The starting design is an antibody Fv that sits over the N-terminus of a Roadblock/LAMTOR2 domain-containing protein from the Asgard group.

Target sequence: MSAKIDKIASILKELEKNCEVNNSALVSLKGQMMASALHNDVDEKGLAAMTAALTSVGNRVASTLQSGSTGSIVITGTDKLIIVHQLAQAVLIALAPADAKIGLIDFEINAALDKIKMVLG

Starting design: VH: QVQLVQSGAEVKKPGASVKVSCKASGYTFTSHEMHWVRQAPGQGLEWVGWIDPEDGSTFYAQKFRGRVTMTRDTSISTAYMELSRLRSDDTAVYYCAREFADEGYVFDVFDPWGRGTLVTVSS VL: QAVLTQPPSVSGAPGQRVTISCTGSSSNIGGGYFVHWYQQLPGTAPKLLIYENDDRPSGVPDRFSGSKSGTSASLAITGLQAEDEADYYCQSSDSSDRTLVFGGGTQLTVL

Backbone model:
């Protein structure tokens, strides 16, 4: 597997150290896991597929409502906060506690995406 | 046009080492992983490992760990694969193959391949 | 080492459709990893034919197509031509050793 996978995984682990994100991954728009900082009990195949599907629906909604490109999608669950952030042909998904501050997480996610973009070229 | 030009065929005795070269042109050498894949006569393809030309990091298939070393020289856009303690079953064509880049982010896909280097190991 | 299973050979007449199967496991194709296909003409290096299950690089005709379902993938060739006579390899990634794995290859004969 590519050297870029390891570099991106390290950036995702750093994200966990910088904010309340406790699980994260980078997924292709075609539903393959590109890099993972997920726990062993997470269904990585299923998550990758659902993340791609969610992003596809979000892009279609944004296009239909003439809202430009999809930036992010936030799912505010009762137990967890889920943030999905698109970077070109890839999608970052992050999990945090439901009471986490979205603004700080968004700042740190954008910093991580900038680093990931540098790795991807 | 992207090209990978490999060194010529080699004949070795068991226990020797071989170093195969792969000179890249037509793209930025440091931007793409270089993979090595071998094919024994009449057999299928077997992945050996990769080198990242930017920092020289490597990853080898478990079967080859301890016997293979991949290096590169960025000043001449050339990757190398050295296989030591050769056995008769190391007889194969050894290909270098560039990690493919297309629209978006594509990993673990090869385009183009070199023409191959036949390494024959016989007593 | 994990391998992907392909039929050793398939055949078809000019103009026909043939398919080549590629069967893996939960550690590779079934784990959500992409499948790629290479064509190897006699005496030549492999050439990328299909990537990421179903995408064609520039210059590959649309009579070549790919699909993936569950733990298996399939390469379809329609309008079979004499120049399609070659060996075909599927390839994926495998999580069990962080390796790349190939199928055993399928020899396509055009009758």
């Amino acid at each position: 597997m590519s050297a870029k996978i390891d570099k991106i995984a390290s950036i995702l682990k750093e994200l966990e150290k910088n904010c309340e994100v406790n699980n994260s991954a980078l997924v292709s728009l075609k539903g393959q896991m590109m890099a993972s900082a997920l726990h062993n009990d997470v269904d990585e195949k299923g998550l990758a597929a659902m993340t791609a599907a969610l992003t596809s629906v979000g892009n279609r909604v944004a296009s239909t409502l003439q809202s430009g490109s999809t930036g992010s999608i936030v799912i505010t669950g009762t137990d967890k906060l889920i943030i999905v952030h698109q970077l070109a042909q890839a999608v970052l998904i992050a999990l945090a506690p439901a009471d986490a501050k979205i603004g700080l997480i968004d700042f740190e996610i954008n910093a991580a995406l900038d680093k990931i973009k540098m790795v991807l070229g | 046009q992207v090209q990978l030009v490999q060194s010529g065929a080699e004949v070795k005795k068991p226990g020797a080492s071989v170093k195969v070269s792969c000179k890249a042109s037509g793209y930025t050498f440091t931007s793409h992983e270089m993979h090595w894949v071998r094919q024994a006569p009449g057999q299928g393809l077997e992945w050996v490992g990769w080198i990242d030309p930017e920092d020289g990091s490597t990853f080898y298939a478990q079967k080859f760990r301890g016997r293979v070393t991949m290096t590169r020289d960025t000043s001449i856009s050339t990757a190398y694969m050295e296989l030591s303690r050769l056995r008769s079953d190391d007889t194969a064509v050894y290909y270098c193959a560039r990690e493919f880049a297309d629209e978006g982010y594509v990993f673990d896909v090869f385009d183009p391949w070199g023409r191959g280097t036949l390494v024959t190991v016989s007593s | 080492q994990a391998v992907l299973t392909q039929p050793p050979s398939v055949s078809g007449a000019p103009g026909q459709r043939v398919t080549i199967s590629c069967t893996g496991s939960s550690s590779n194709i079934g784990g959500g990893y992409f499948v790629h296909w290479y064509q190897q003409l006699p005496g030549t290096a492999p050439k990328l034919l299909i990537y990421e299950n179903d995408d064609r690089p520039s210059g590959v005709p649309d009579r070549f197509s790919g699909s993936k379902s569950g733990t298996s993938a399939s390469l379809a060739i329609t309008g079979l031509q004499a120049e399609d006579e070659a060996d075909y390899y599927c390839q994926s990634s495998d999580s069990s050793d962080r390796t790349l794995v190939f199928g055993g290859g399928t020899q396509l004969t055009v009758l």

HC and LC mark the binder's heavy and light chains, each numbered sequentially. All structures and binding effects here are computed, not measured.

HC Glu33, Trp50 and Asp108, with LC Tyr33, Ser93 and Arg98, surround target Met1 to Ala3. HC Tyr105 and Phe107 cover a hydrophobic patch that includes target Met34 and Leu120. LC Phe34 lies against target Lys30 and Gln32, while acidic binder residues pair with target Lys4, Lys7 and Lys30.

## Round 1: HC 33 and 107

The prediction for HC Glu33→Asp with HC Phe107→Leu is a large setback. In the parent, Glu33 hydrogen-bonds to target Ser2 and the Ala3 backbone, and Phe107 nestles among target Ser2, Lys4, Ile5, Met34 and Leu120. Both replacements are smaller and may fall short of these partners, though the variant cannot be placed reliably. The parent stays.

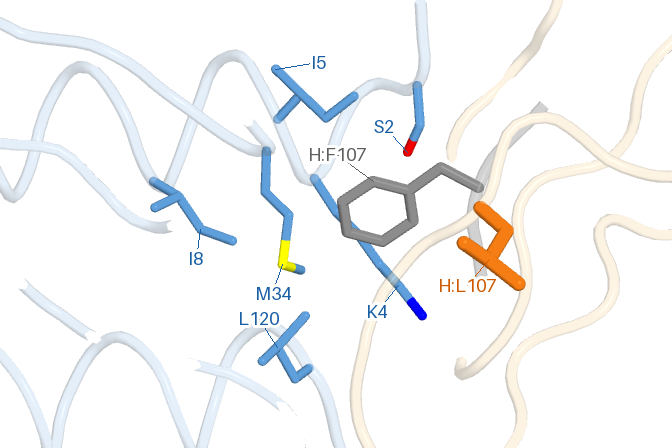
HC Phe107→Leu near target Ile5, Met34 and Leu120, with the old side chain gray, the new one orange and target residues blue. The close-ups each come from a single predicted structure, whose polar contacts are dashed; the text follows the consensus of the predictions, so the two can differ.

## Round 2: HC 31 and 108

With HC Ser31→Arg and HC Asp108→Thr, predicted binding suffers badly. Ser31 only grazes target Lys4, whereas Asp108 contacts target Met1 and hydrogen-bonds to the Ser2 backbone. No dependable structure emerges, but adding a base and removing an acid plausibly suits this lysine-rich site poorly. Neither is kept.

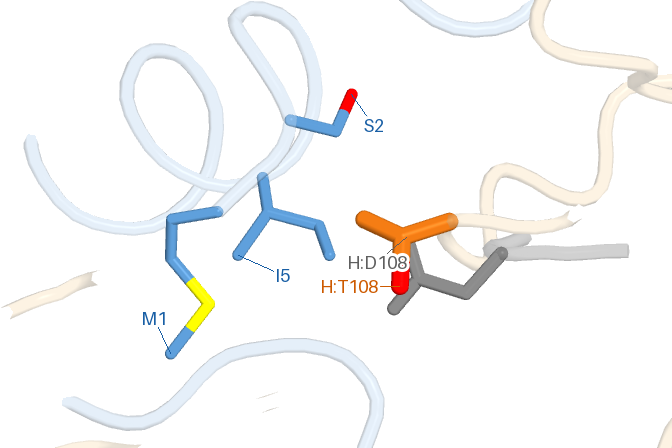
HC Asp108→Thr beside target Met1, Ser2 and Ile5.

## Round 3: LC 32 and 34

The model estimates that LC Gly32→Thr with LC Phe34→Gly leaves binding about the same. Gly34 gives up the packing against target Lys30 and Gln32 and the backbone hydrogen bond to Gln32. Meanwhile Thr32 settles against target Met33 and Lys45, and LC Arg98 against target Met1. The gains may offset the losses, and the parent stays.

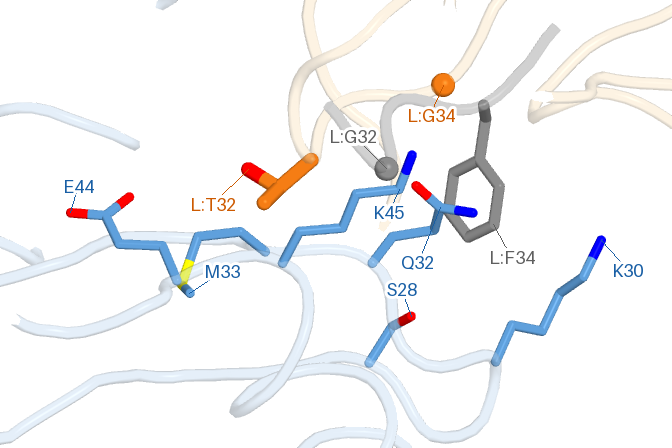
LC Gly32→Thr and Phe34→Gly near target Lys30, Gln32, Met33 and Lys45.

## Round 4: LC 30 and 34

Once LC Gly30→Ile and LC Phe34→Asp are introduced, the Fv is predicted to bind more weakly. The parent's Gly30 backbone hydrogen-bonds to target Lys45, an arrangement a branched side chain could distort. Aspartate also offers less nonpolar surface to target Lys30 and Gln32, although the ring's removal is tolerated in round 3. The variant's placement is uncertain, and both changes are dropped.

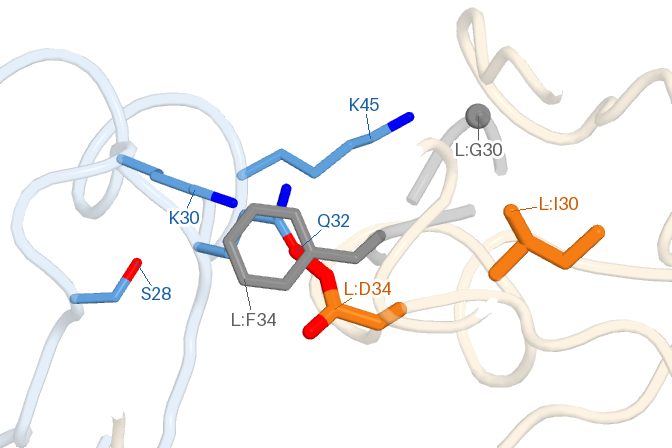
LC Phe34→Asp and Gly30→Ile near target Lys30, Gln32 and Lys45.

## Round 5: LC 34 and 93

The computed consequence of LC Phe34→Leu with LC Ser93→Ala is a gain in binding. Leu34 preserves the packing on target Lys30 and Gln32 and the backbone hydrogen bond, and Ala93 still meets target Met1. LC Arg98 and Leu100 now also press on that methionine, and LC Tyr33 reaches target Gln32. A snugger, less polar setting for the methionine may help, though neither change is tested alone. Both enter the parent.

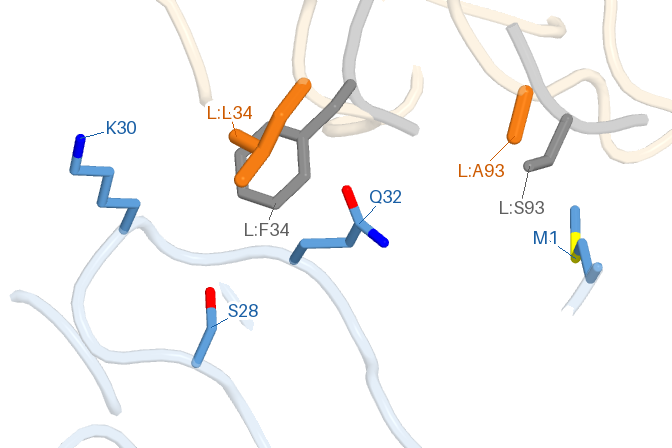
LC Phe34→Leu and Ser93→Ala with target Met1, Lys30 and Gln32.

## Round 6: LC 26 and 98

With LC Ser26→Glu and LC Arg98→Asn, modelled binding goes down sharply. Ser26 has no lasting target contact, but Arg98 holds target Met1 through packing and a backbone-to-backbone hydrogen bond, and forms a salt bridge with target Asp6. Neutral asparagine cannot supply that bridge, a likely cost that no trustworthy structure confirms. The parent stays.

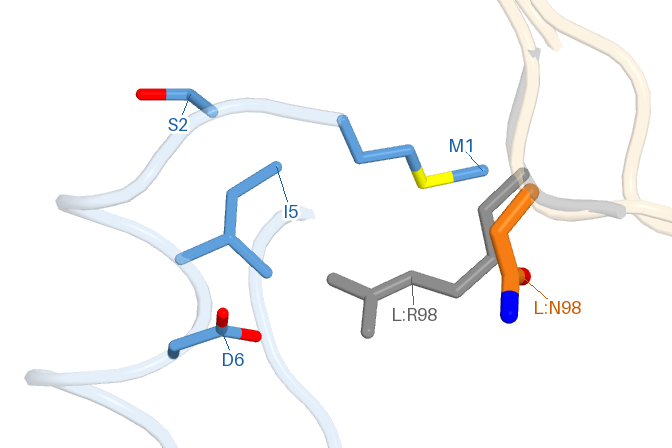
LC Arg98→Asn near target Met1 and Asp6.

## Round 7: HC 99 and LC 34

For HC Glu99→Tyr with LC Leu34→Gln, the prediction is a major setback. Glu99 hydrogen-bonds to target Ser2 and pairs with target Lys4, so tyrosine replaces a matched charge with bulk. Glutamine puts a polar group where leucine rests on target Lys30 and Gln32. Either could hurt, and the new contacts are unresolved. Both are discarded.

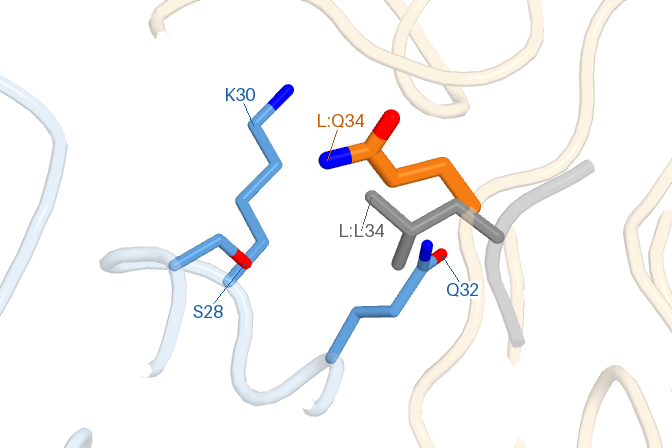
LC Leu34→Gln, laid onto the parent's pose, near target Lys30 and Gln32.

## Round 8: HC 50 and 104

With HC Trp50→Tyr and HC Gly104→Leu, predicted binding suffers. Tyr50 retains tryptophan's contacts with target Met1 to Ala3 and adds a hydrogen bond to the Ala3 backbone. Leu104 rests on target Leu120, which glycine only brushes, and HC Tyr105 picks up target Leu87. These added contacts do not explain the decline. The parent stays.

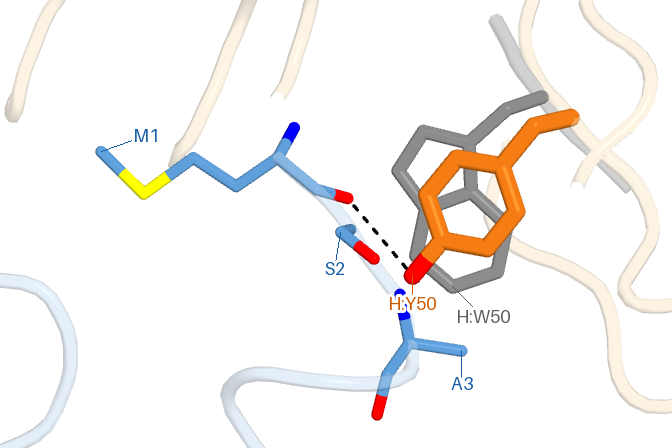
HC Trp50→Tyr beside target Met1, Ser2 and Ala3.

## Round 9: HC 111 and LC 95

The model estimates that HC Asp111→Gly with LC Ser95→Val boosts binding. Neither residue at HC 111 steadily touches the target, and Val95, like serine, only skims target Met1. HC Tyr105 trades target Gln89 for Leu87, and LC Leu100 loses its packing on target Met1. The contacts offer no clear cause, though glycine may let the third HC binding loop settle differently. Both changes carry forward.

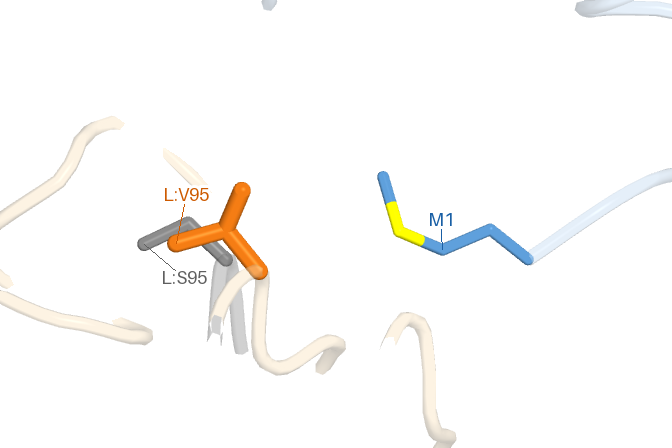
LC Ser95→Val near target Met1.

## Round 10: LC 55 and 98

Once LC Asp55→Trp and LC Arg98→Tyr are in place, the Fv is expected to be a much weaker binder. Each removes a salt-bridging charge: Asp55 pairs with target Lys30, and Arg98 with target Asp6. Neutral rings probably cannot compensate, although the model finds no convincing bound arrangement to inspect. Neither is kept.

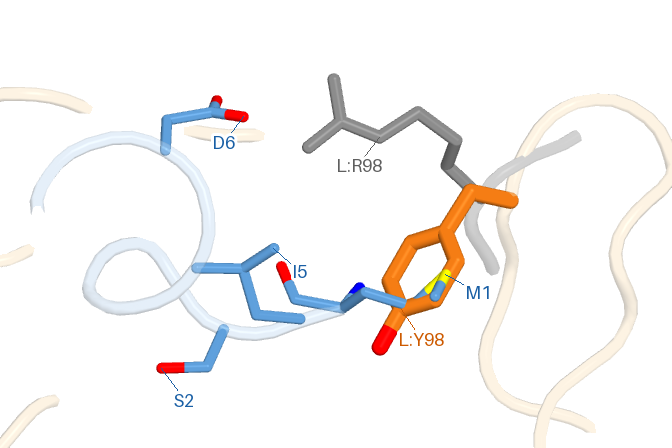
LC Arg98→Tyr, overlaid on the parent's pose, near target Met1 and Asp6.

## Round 11: LC 32 and 34

The computed consequence of LC Gly32→Tyr with LC Leu34→Tyr is a large loss of binding. In the parent, Gly32 lightly touches target Gly31, Gln32 and Lys45, and Leu34 already fits against target Lys30 and Gln32. Two bulky rings may overcrowd this stretch, but their positions are uncertain. The parent stays.

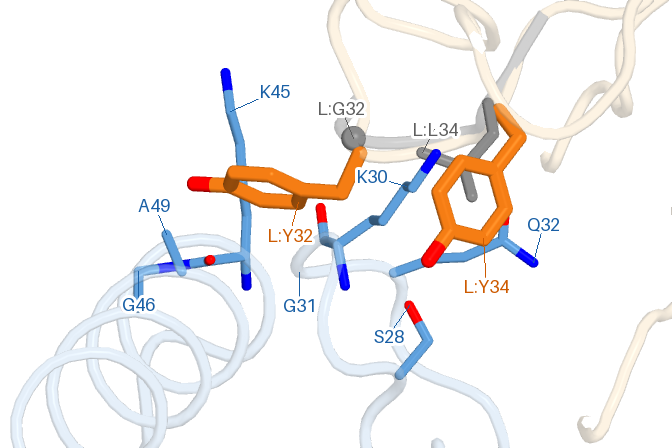
LC Leu34→Tyr and Gly32→Tyr, laid onto the parent's pose, near target Lys30, Gly31, Gln32 and Lys45.

## Round 12: HC 31 and 110

With HC Ser31→Gly and HC Phe110→Leu, modelled binding goes up sharply. Gly31 loses serine's faint contact with target Lys4, and HC 110 makes no steady target contact before or after. Direct contacts do not account for the gain, which may come from loop shape or packing within the Fv. Both changes enter the parent.

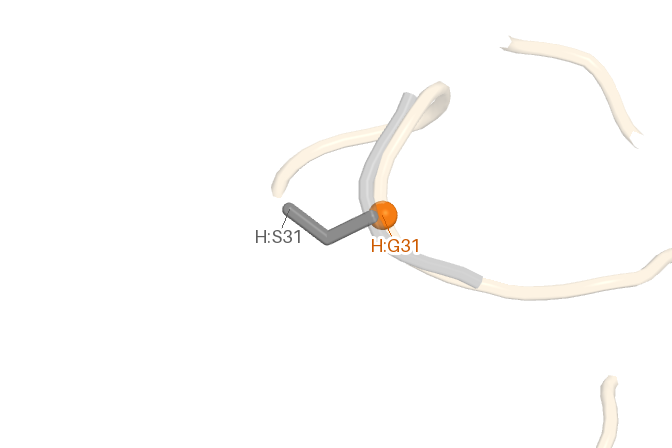
HC Ser31→Gly, with no target residue close enough to draw.

## Round 13: HC 33 and 52

The prediction for HC Glu33→Asp with HC Asp52→Glu is a setback. Glu52 keeps the salt bridge to target Lys7 and adds packing on target Ala3. Asp33, however, loses the hydrogen bonds to target Ser2 and the Ala3 backbone. Its charge is unchanged, so the missing methylene of reach is the likely problem. The parent stays.

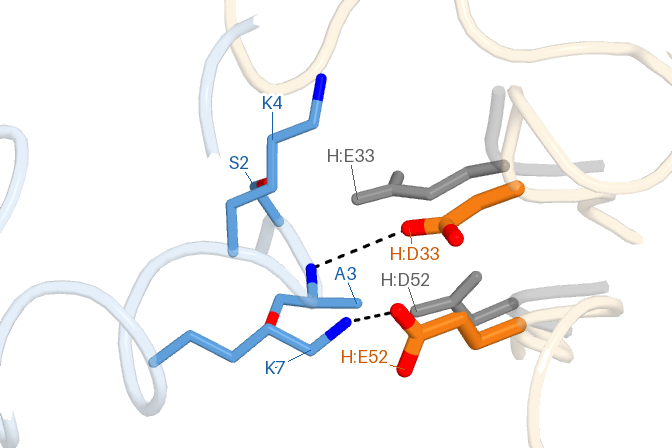
HC Glu33→Asp and Asp52→Glu near target Ser2, Ala3 and Lys7.

## Round 14: HC 50 and LC 98

With HC Trp50→Ser and LC Arg98→Leu, predicted binding suffers heavily. Both positions still hydrogen-bond to the target Met1 backbone, but Ser50 no longer covers target Ser2 and Ala3, and Leu98 cannot pair with target Asp6. HC Phe107 also slips off target Lys4. New contacts from HC Glu33 to that lysine and from HC Asp55 to target Lys7 apparently cannot make up the difference. Both changes are dropped.

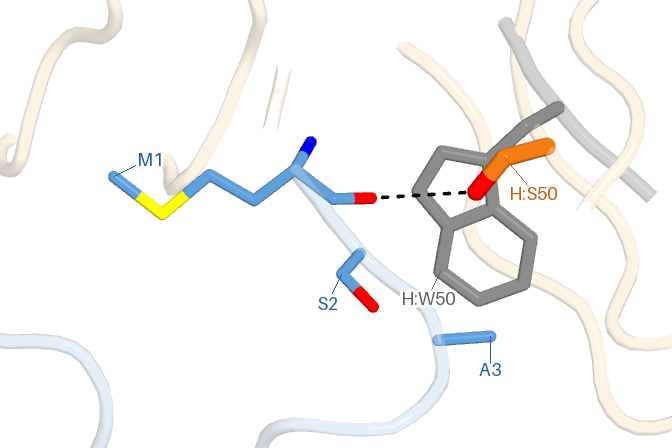
HC Trp50→Ser beside target Met1, Ser2 and Ala3.

## Round 15: HC 33 and 107

The model estimates that HC Glu33→Val with HC Phe107→Met greatly diminishes binding. Valine cannot make glutamate's hydrogen bonds to target Ser2 and Ala3. Met107 keeps target Ile5 and Met34 and gains Met1, but loses Ser2, Lys4 and Leu120. Despite some new contacts nearby, the salt bridges from HC Asp52 and Glu99 to target Lys7 and Lys4 break, suggesting a shifted grip on the N-terminus. The parent stays.

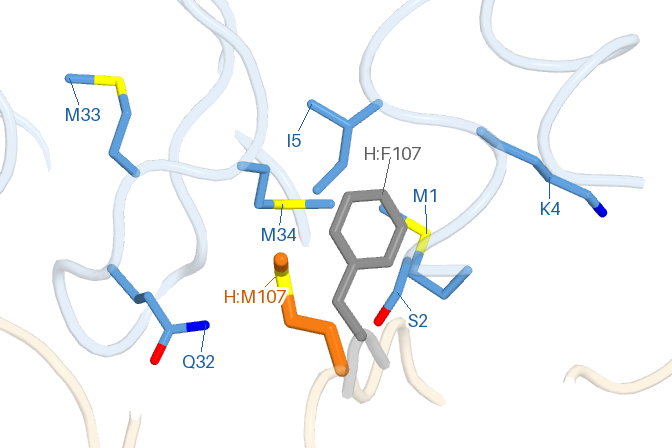
HC Phe107→Met near target Met1, Lys4, Ile5 and Met34.

## The final design

The best design comes from round 12 and is predicted to bind far better than the start, with a confidently modelled interface. It carries HC Ser31→Gly, Phe110→Leu and Asp111→Gly, plus LC Phe34→Leu, Ser93→Ala and Ser95→Val.

Final sequence: VH: QVQLVQSGAEVKKPGASVKVSCKASGYTFTGHEMHWVRQAPGQGLEWVGWIDPEDGSTFYAQKFRGRVTMTRDTSISTAYMELSRLRSDDTAVYYCAREFADEGYVFDVLGPWGRGTLVTVSS VL: QAVLTQPPSVSGAPGQRVTISCTGSSSNIGGGYLVHWYQQLPGTAPKLLIYENDDRPSGVPDRFSGSKSGTSASLAITGLQAEDEADYYCQSADVSDRTLVFGGGTQLTVL

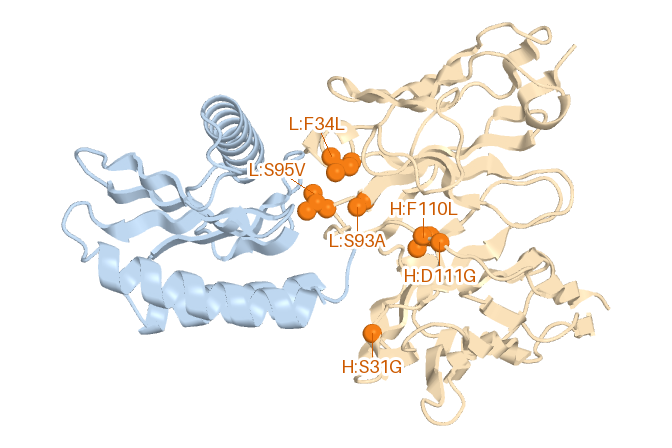
The final complex, with the target pale blue, the binder pale orange and side chains that differ from the start as orange spheres.

Because every change comes paired, preferences at single positions are inferences. The predictions favor enclosing the target's N-terminus with a full-length glutamate at HC 33, tryptophan at HC 50, aspartate at HC 108 and a small residue at LC 93. They favor aromatic rings at HC 105 and 107 over the patch around target Leu120, and leucine at LC 34 against target Lys30 and Gln32. They also favor matched charges: HC Glu99 with target Lys4, HC Asp52 with target Lys7, LC Asp54 and Asp55 with target Lys30, and LC Arg98 with target Asp6.

The predictions argue against shortening HC Glu33, shrinking HC Trp50 or Phe107, removing salt bridges, or crowding LC 30 to 34 with bulky side chains. The predicted gains come from preserving those anchors while adjusting nearby packing and loop positions that hardly meet the target.